# Shikimate Kinase and an 85-Residue Minibinder: A Walk Through Its Variants

The target is shikimate kinase from a Chloroflexota bacterium, possibly one domain of the full protein. This enzyme phosphorylates shikimate on the route to the aromatic amino acids.

Target sequence: MLLYLFGLPAAGKNYVGRVLAEAFGYTFYDGDLDLTPEMRDAVREERPFTDTMRDRYYAVLVERIADLRAEHPALAFCQATFKERHRRLIAAAFPDVVFVLVAADEATRLARLAGGNNPVTVAYARQIAAFFEPPTHPHHVIVNEGGRAEVVAQLADLLAWLAEG

Starting binder: QLDLKKYGINLSGLSKKQRAERKAYAAEVMDDLLIRAVYAAENGDDDDDDDDYGYDETEEERLKIKPSKAEMKLFPFLKAIYKAL

Modelled complex:
Amino acid sequence: MLLYLFGLPAAGKNYVGRVLAEAFGYTFYDGDLDLTPEMRDAVREERPFTDTMRDRYYAVLVERIADLRAEHPALAFCQATFKERHRRLIAAAFPDVVFVLVAADEATRLARLAGGNNPVTVAYARQIAAFFEPPTHPHHVIVNEGGRAEVVAQLADLLAWLAEG
Amino acid sequence: QLDLKKYGINLSGLSKKQRAERKAYAAEVMDDLLIRAVYAAENGDDDDDDDDYGYDETEEERLKIKPSKAEMKLFPFLKAIYKAL
């Protein structure tokens, strides 16, 4: 099973991925580990990504996911994946992928960003959120606004639904 | 010949609608890669990084940029998926 966890920064994709690993026996992988050198340079220099840079990056991720799936039959792969075009690339390469939007309201995300090691202004966070394309393809939603128990309950329901069919 | 089962890819649970949708996505990506590769072979790679790196890269600009090595590896993989769907 490939669960592709996507959503806005500070929605808690990695947290949900870790819950899948700890409570449901999934392998968790953070796709940001494979940011390309050009993307790492852009982050360091505070330059935005282009669609060409994203096209190159998501091609690297397809190879990573294929390699991981060869050894890990239950995989929770996490990456924000702002645009439908790149979500469609993942779906093209892995037709059996299950997309899971990890969601939290703006107030929760801003509080999490403010509490992190890299404080982010409200204006910057909203600017980033404006580039996130709402998904129009079939996907599931995990609401990560409460605690672990609420995430576990939603994941248990999702996995039971997937096992039926 | 790529072995999709080696990668844990299971197509048996997909509906007819899902199969058609995934097949269309694979075709779209393969067509995009082909257009970009042909443009680069005929006209050279159109690299605007020195002049403009902003958010607003146009589709016309993107289509002029040669696919990376990782992107070209997608083609045989997606071709195998397309045939299996």

All structures and binding effects described here are computed, not measured, and would need experiments to confirm them.

The target site is mostly helical. Small and hydrophobic residues (Ala59, Val62, Ala66, Leu89, Ala92, Ala93) lie among charged ones: Asp51, Asp55 and Glu63 are acidic, while Arg56, Arg69, Arg85 and Arg88 are basic. Phe94, Pro95 and Asp96 form a loop at one edge, and Pro48 and Thr50 lie in another loop.

The binder meets this surface with an N-terminal loop (Tyr7 to Leu14), helix 1 (including Arg22, Tyr25, Glu28 and Val29), a middle stretch (Tyr55 to Ser68) and helix 3 (Ala70 to Ile81). Each variant below was built on the running best, which at first is the starting design.

## K6G/A26G

This variant was far inferior to the running best by the score, so neither mutation was kept. Lys6, in the N-terminal loop, had touched the target's Ala70 only lightly, and Ala26, on helix 1, had done the same with the target's Ala92. Glycine has no side chain to make either contact, but such slight losses hardly explain so large a drop. The variant's own pose was too uncertain to read.

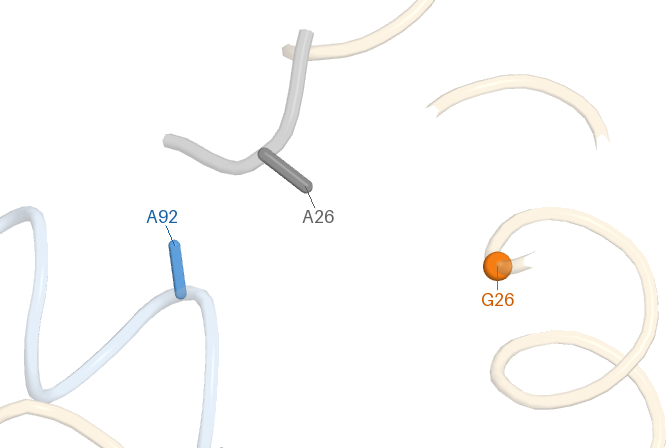
A26G near the target's Ala92, laid onto the earlier design's pose, with the old side chain gray, the new one orange and the target blue. Throughout, dashed lines are the polar contacts of just the one model drawn; the description keeps to bonds found in a majority of the models.

## Y55F/R62V/L78M

The three mutations together were predicted to weaken binding greatly, and the running best stood. In it, Tyr55 packed on the target's Pro48, Leu78 on Ala92 and Ala93, and Arg62 on Asp51 and Arg85, with a salt bridge to Asp55. Uncharged valine cannot form that salt bridge, which may have contributed. The model gave no dependable interface for the variant, and the trial cannot divide the blame.

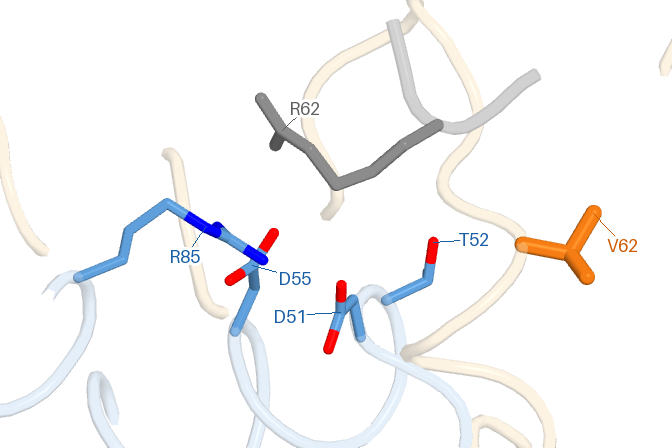
R62V beside the target's Asp51, Thr52, Asp55 and Arg85, laid onto the earlier design's pose.

## L78M

Alone, this mutation was also far inferior by the score and was dropped. Leu78, on helix 3, packed against the target's Ala92 and Ala93. Methionine is hydrophobic too, so the contacts do not say why the change cost so much, and the new pose was unreliable. The result does show that L78M was damaging by itself, though Y55F and R62V remain untested alone.

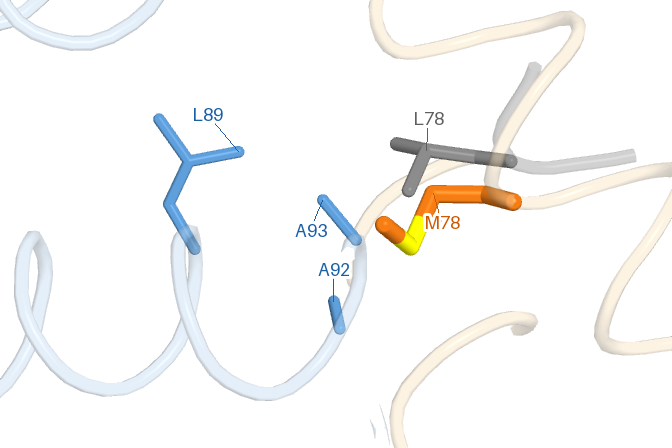
L78M near the target's Leu89, Ala92 and Ala93, laid onto the earlier design's pose.

## Y25R

Binding was predicted to weaken greatly, and Tyr25 stayed. This helix 1 residue packed on the target's Arg88, Ala91 and Ala92. Arginine gives up the aromatic ring and brings a positive charge towards the already positive Arg88, a likely source of repulsion. No trustworthy placement of the new side chain was available to check this.

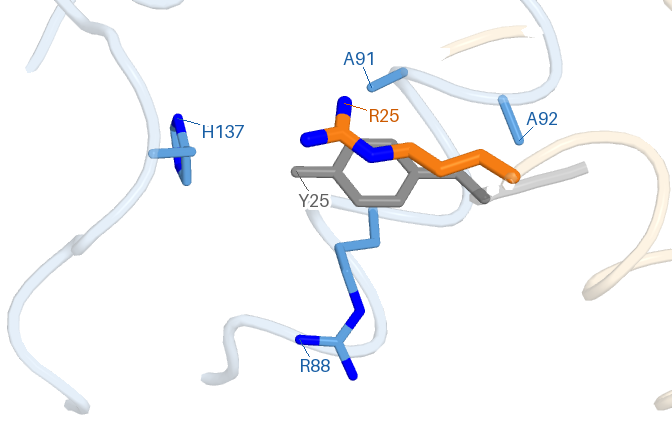
Y25R near the target's Arg88, Ala91, Ala92 and His137, laid onto the earlier design's pose.

## Y25F/E28D/L74R

This variant was far inferior by the score, and the running best was unchanged. Besides Tyr25, it altered Glu28, which formed a salt bridge with the target's Arg88, and Leu74, which packed on Ala59, Val62 and Leu89. Placing a charged arginine against those three hydrophobic residues is a plausible problem. With three mutations and an unclear pose, however, the individual effects stay hidden.

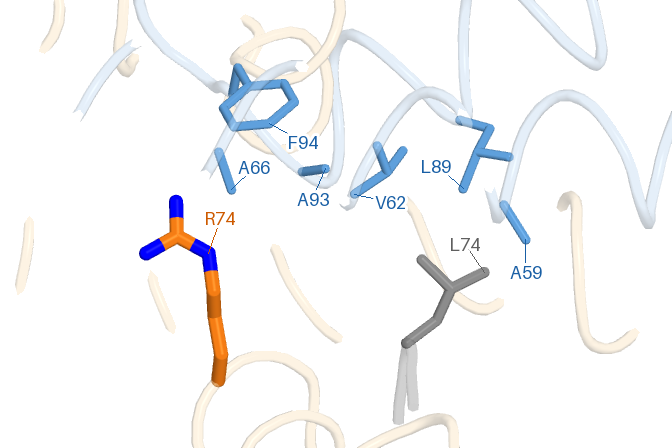
L74R among the target's Ala59, Val62, Ala66, Leu89, Ala93 and Phe94, laid onto the earlier design's pose.

## E21R/E57N

The pair was predicted to weaken binding by a large margin and was not carried forward. Glu21, on helix 1, made only a slight contact with the target's Pro138. Glu57, in the middle loop, hydrogen-bonded to Thr52, both to its backbone and to the residue's side. Asparagine is polar but shorter, so it may have reached Thr52 less well. The model did not settle on a pose that could confirm this.

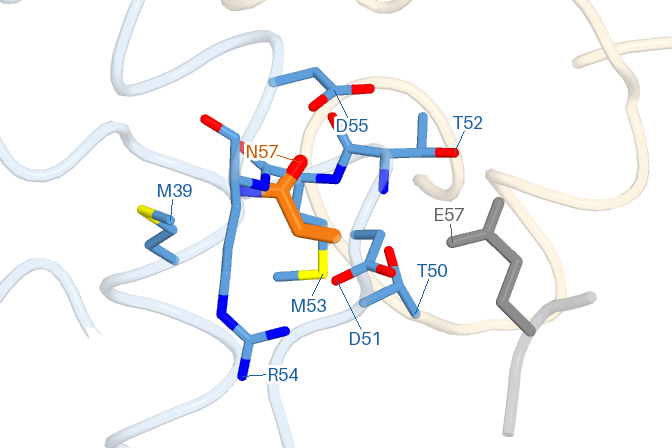
E57N near the target's Met39, Thr50, Asp51, Thr52, Met53, Arg54 and Asp55, laid onto the earlier design's pose.

## G13K

This mutation was superior by the score and became part of the running best. Position 13 is in the N-terminal loop, and neither glycine nor lysine held a lasting contact with the target. The contacts therefore offer no reason for the predicted gain.

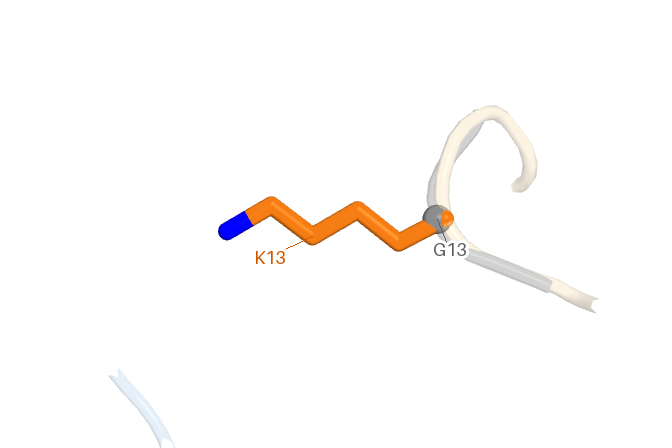
G13K, with no target residue close enough to be drawn.

## F77W

Binding was predicted to weaken greatly, so Phe77 remained. From helix 3 it packed on the target's Ala93 and Phe94. Tryptophan is also aromatic but larger, and the extra bulk may not have fitted there. The variant's interface was not predicted clearly enough to tell.

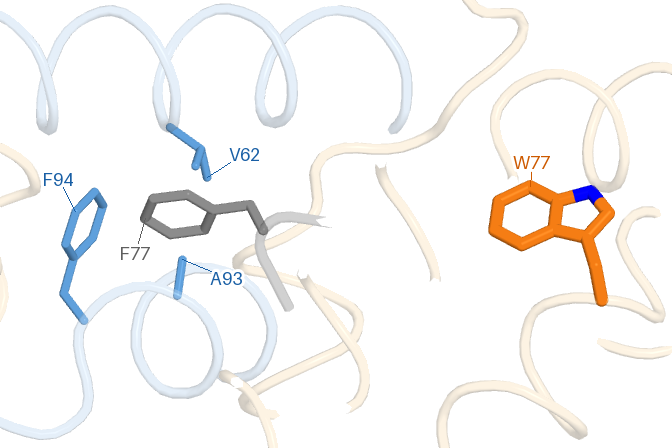
F77W near the target's Val62, Ala93 and Phe94, laid onto the earlier design's pose.

## Y7R/E71M

Together these mutations were far inferior by the score, and both were discarded. Tyr7 packed on the target's Ala66, while its backbone hydrogen-bonded to Arg69. Glu71, on helix 3, packed on Asp55, Arg56 and Ala59, despite having the same charge as Asp55. An arginine at position 7 would add positive charge near Arg69, which may be unfavorable. The two effects cannot be separated, and the new pose was doubtful.

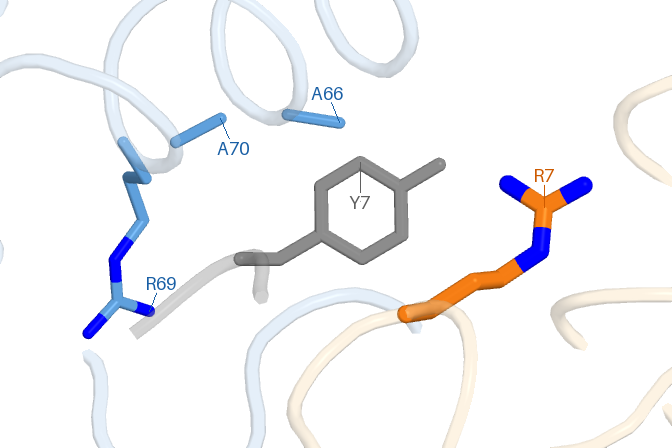
Y7R near the target's Ala66, Arg69 and Ala70, laid onto the earlier design's pose.

## N10D

This variant was inferior by the score, though not drastically, and Asn10 was retained. The binder's backbone at position 10 hydrogen-bonded to the target's Asp96 before and after the mutation, and elsewhere Ser68 gained packing on Arg56. What changed at position 10 was charge: an aspartate near Asp96 probably adds repulsion.

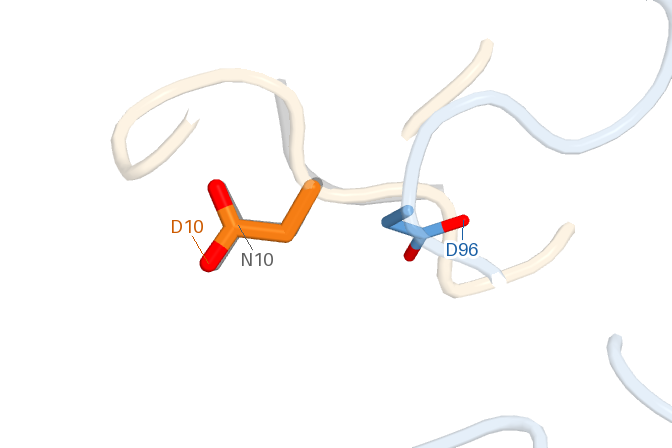
N10D beside the target's Asp96.

## Y7F/L14F

The pair was predicted to weaken binding, and the running best held. Phe7 still packed on the target's Ala66, but the backbone hydrogen bond from position 7 to Arg69 was gone. Phe14 kept Leu14's packing on Pro95 and added Asp96, while Phe77 gained contact with Val62. The lost hydrogen bond may have outweighed these gains, although the trial does not show which mutation was responsible.

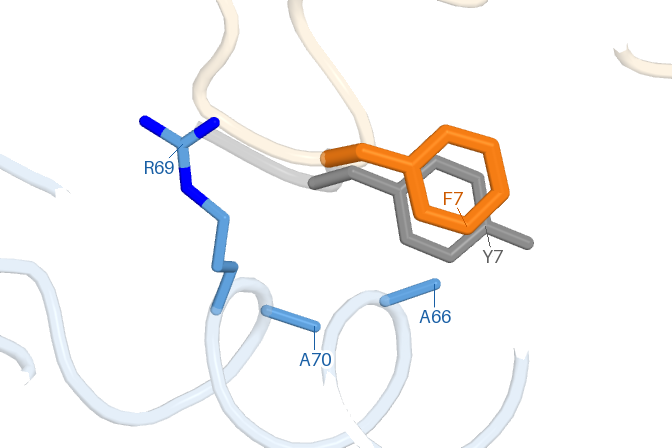
Y7F near the target's Ala66, Arg69 and Ala70.

## E57R/L74F/F77L

This triple variant was far inferior by the score and was set aside. In the running best, Glu57's side chain hydrogen-bonded to Thr52 and to the backbone of Asp51 and Thr52. Arg57 kept only a hydrogen bond from its own backbone to Asp51. Phe74 preserved Leu74's packing on Ala59, Val62 and Leu89, whereas Leu77 lost Phe77's packing on Phe94 and touched Val62 and Ala93 only lightly.

Farther off, the backbone bond from Tyr7 to Arg69 and Arg62's packing on Asp51 disappeared, while the binder's Asp56 gained a salt bridge with the target's Arg54. The overall loss of contacts fits the poor result, but no single mutation can be blamed.

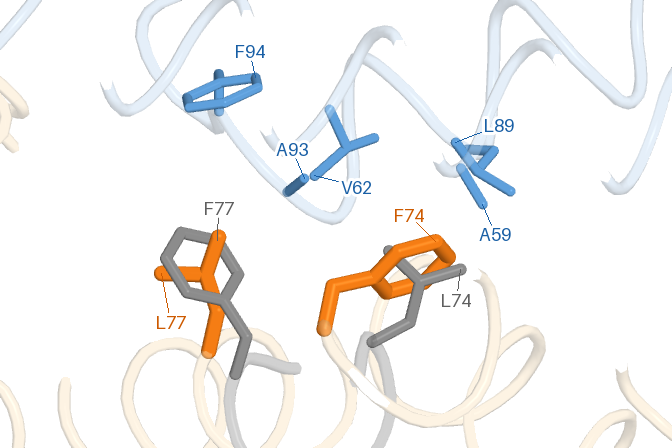
L74F and F77L near the target's Ala59, Val62, Leu89, Ala93 and Phe94.

## R22F

Binding was predicted to weaken greatly, and Arg22 was kept. This helix 1 residue packed on the target's Ala91 and Pro95, and its side chain hydrogen-bonded to the backbone of Pro95. Phenylalanine could still pack but cannot make that hydrogen bond, a likely part of the cost. Its actual position was not confidently modelled.

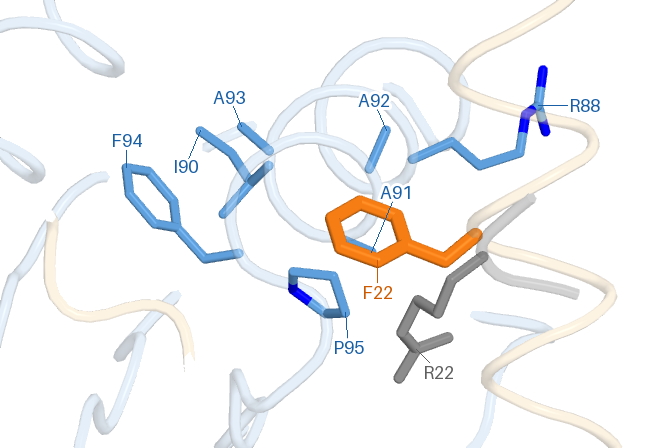
R22F near the target's Arg88, Ile90, Ala91, Ala92, Ala93, Phe94 and Pro95, laid onto the earlier design's pose.

## A41K/I81V

The pair was superior by the score, and both mutations joined the running best. Position 41 had no lasting target contact with either residue. Val81, on helix 3, kept Ile81's packing on the target's Pro95, and Ser68 gained packing on Arg56. These small differences do not clearly explain the gain or assign it to either mutation.

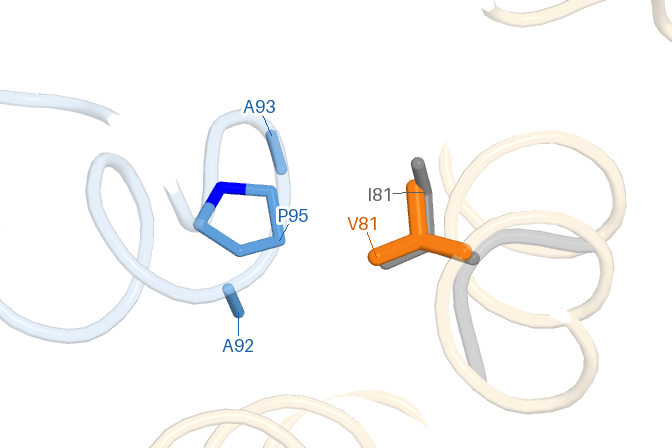
I81V near the target's Ala92, Ala93 and Pro95.

## I65V/K73E/F77R

This variant was predicted to strengthen binding, and all three mutations were carried forward. Val65 kept the packing on the target's Thr52. Lys73 had formed a salt bridge with Glu63; Glu73 made no lasting contact, but Arg77 took over the salt bridge. In exchange, Phe77's packing on Ala93 and Phe94 was lost. Moving the positive charge to position 77 may have suited Glu63, though the gain belongs to the three mutations together.

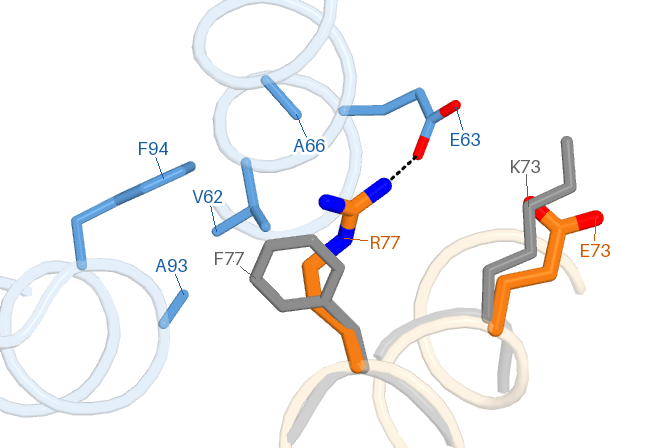
F77R and K73E near the target's Val62, Glu63, Ala66, Ala93 and Phe94.

## I9V/N10D/R77W

The combination was far inferior by the score, leaving the running best in place. Ile9 packed on the target's Phe94, Asn10's backbone bonded to Asp96, and Arg77 held the salt bridge with Glu63. Tryptophan has no charge with which to replace that last contact, which may have hurt. N10D had already been inferior alone, in an earlier background, so the loss cannot be pinned on R77W. The pose was again uncertain.

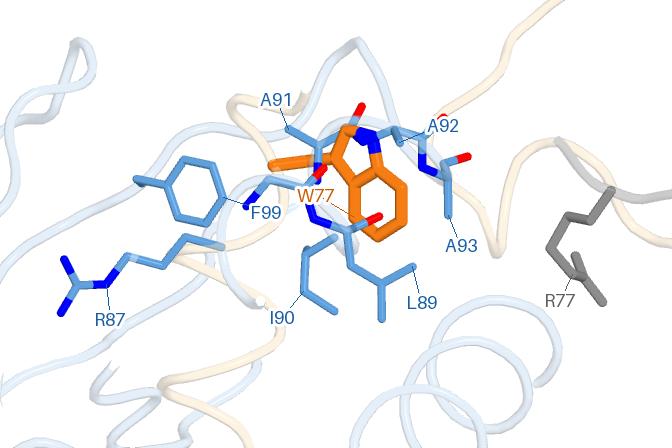
R77W near the target's Arg87, Arg88, Leu89, Ile90, Ala91, Ala92, Ala93 and Phe99, laid onto the earlier design's pose.

## V29I/R77W

This pair too was predicted to weaken binding greatly, and neither mutation was retained. Val29, on helix 1, packed on the target's Leu89, and isoleucine is only slightly larger. Losing Arg77's charge opposite Glu63 is again a reasonable suspect, but V29I was not tested alone and the modelled interface was unclear.

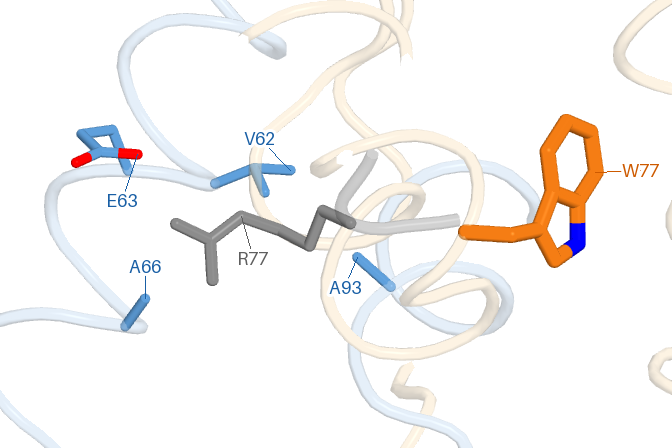
R77W near the target's Val62, Glu63, Ala66 and Ala93, laid onto the earlier design's pose.

## The best design

The overall best was the I65V/K73E/F77R variant, which also carried G13K, A41K and I81V. It was far superior to the starting design by the score, and its interface was modelled with confidence.

Final binder: QLDLKKYGINLSKLSKKQRAERKAYAAEVMDDLLIRAVYAKENGDDDDDDDDYGYDETEEERLKVKPSKAEMELFPRLKAVYKAL

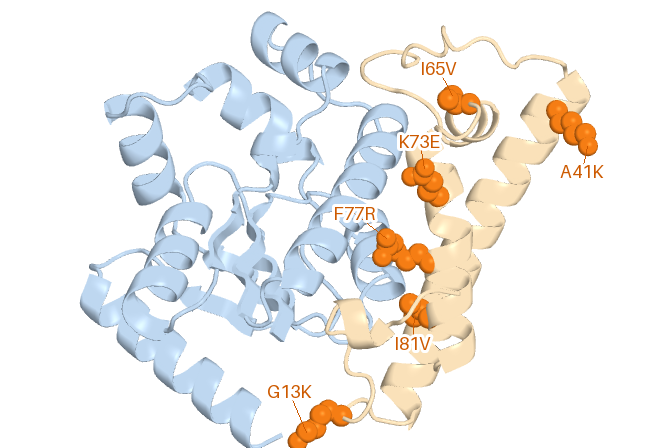
The whole final complex, with the target pale blue, the binder pale orange and the side chains that differ from the start as orange spheres.

## What this target wants from a binder

The predictions favor hydrophobic side chains on helix 3 facing the target's small hydrophobic residues. Leucine at 78 is the clearest case, since methionine alone was far inferior. Leucine at 74 also looks worth keeping: arginine and phenylalanine there both appeared in far weaker variants, though always with other mutations. At 81, valine kept the packing on Pro95 in an improved pair.

On helix 1, the predictions favor Tyr25 against Arg88 and its neighboring alanines, and Arg22 for its packing and hydrogen bond at Pro95. Y25R and R22F each failed badly alone. Glu28 pairs sensibly with Arg88, but its one replacement was tested only in company.

Charge should complement the target locally. Arginine at 77 can pair with Glu63 and belonged to an improved variant, while tryptophan is best avoided there: it was far inferior alone in place of phenylalanine, and in both combinations that replaced arginine. Glu57 suits Thr52, and Arg62 suits Asp55, though their replacements were never isolated. Near Asp96, asparagine at 10 is preferred to aspartate.

In the N-terminal loop, Tyr7 is a sensible choice, since both variants that replaced it were inferior, but each carried a second mutation. Finally, lysine at 13 was predicted to help without touching the target, a reminder that contacts alone do not account for every gain.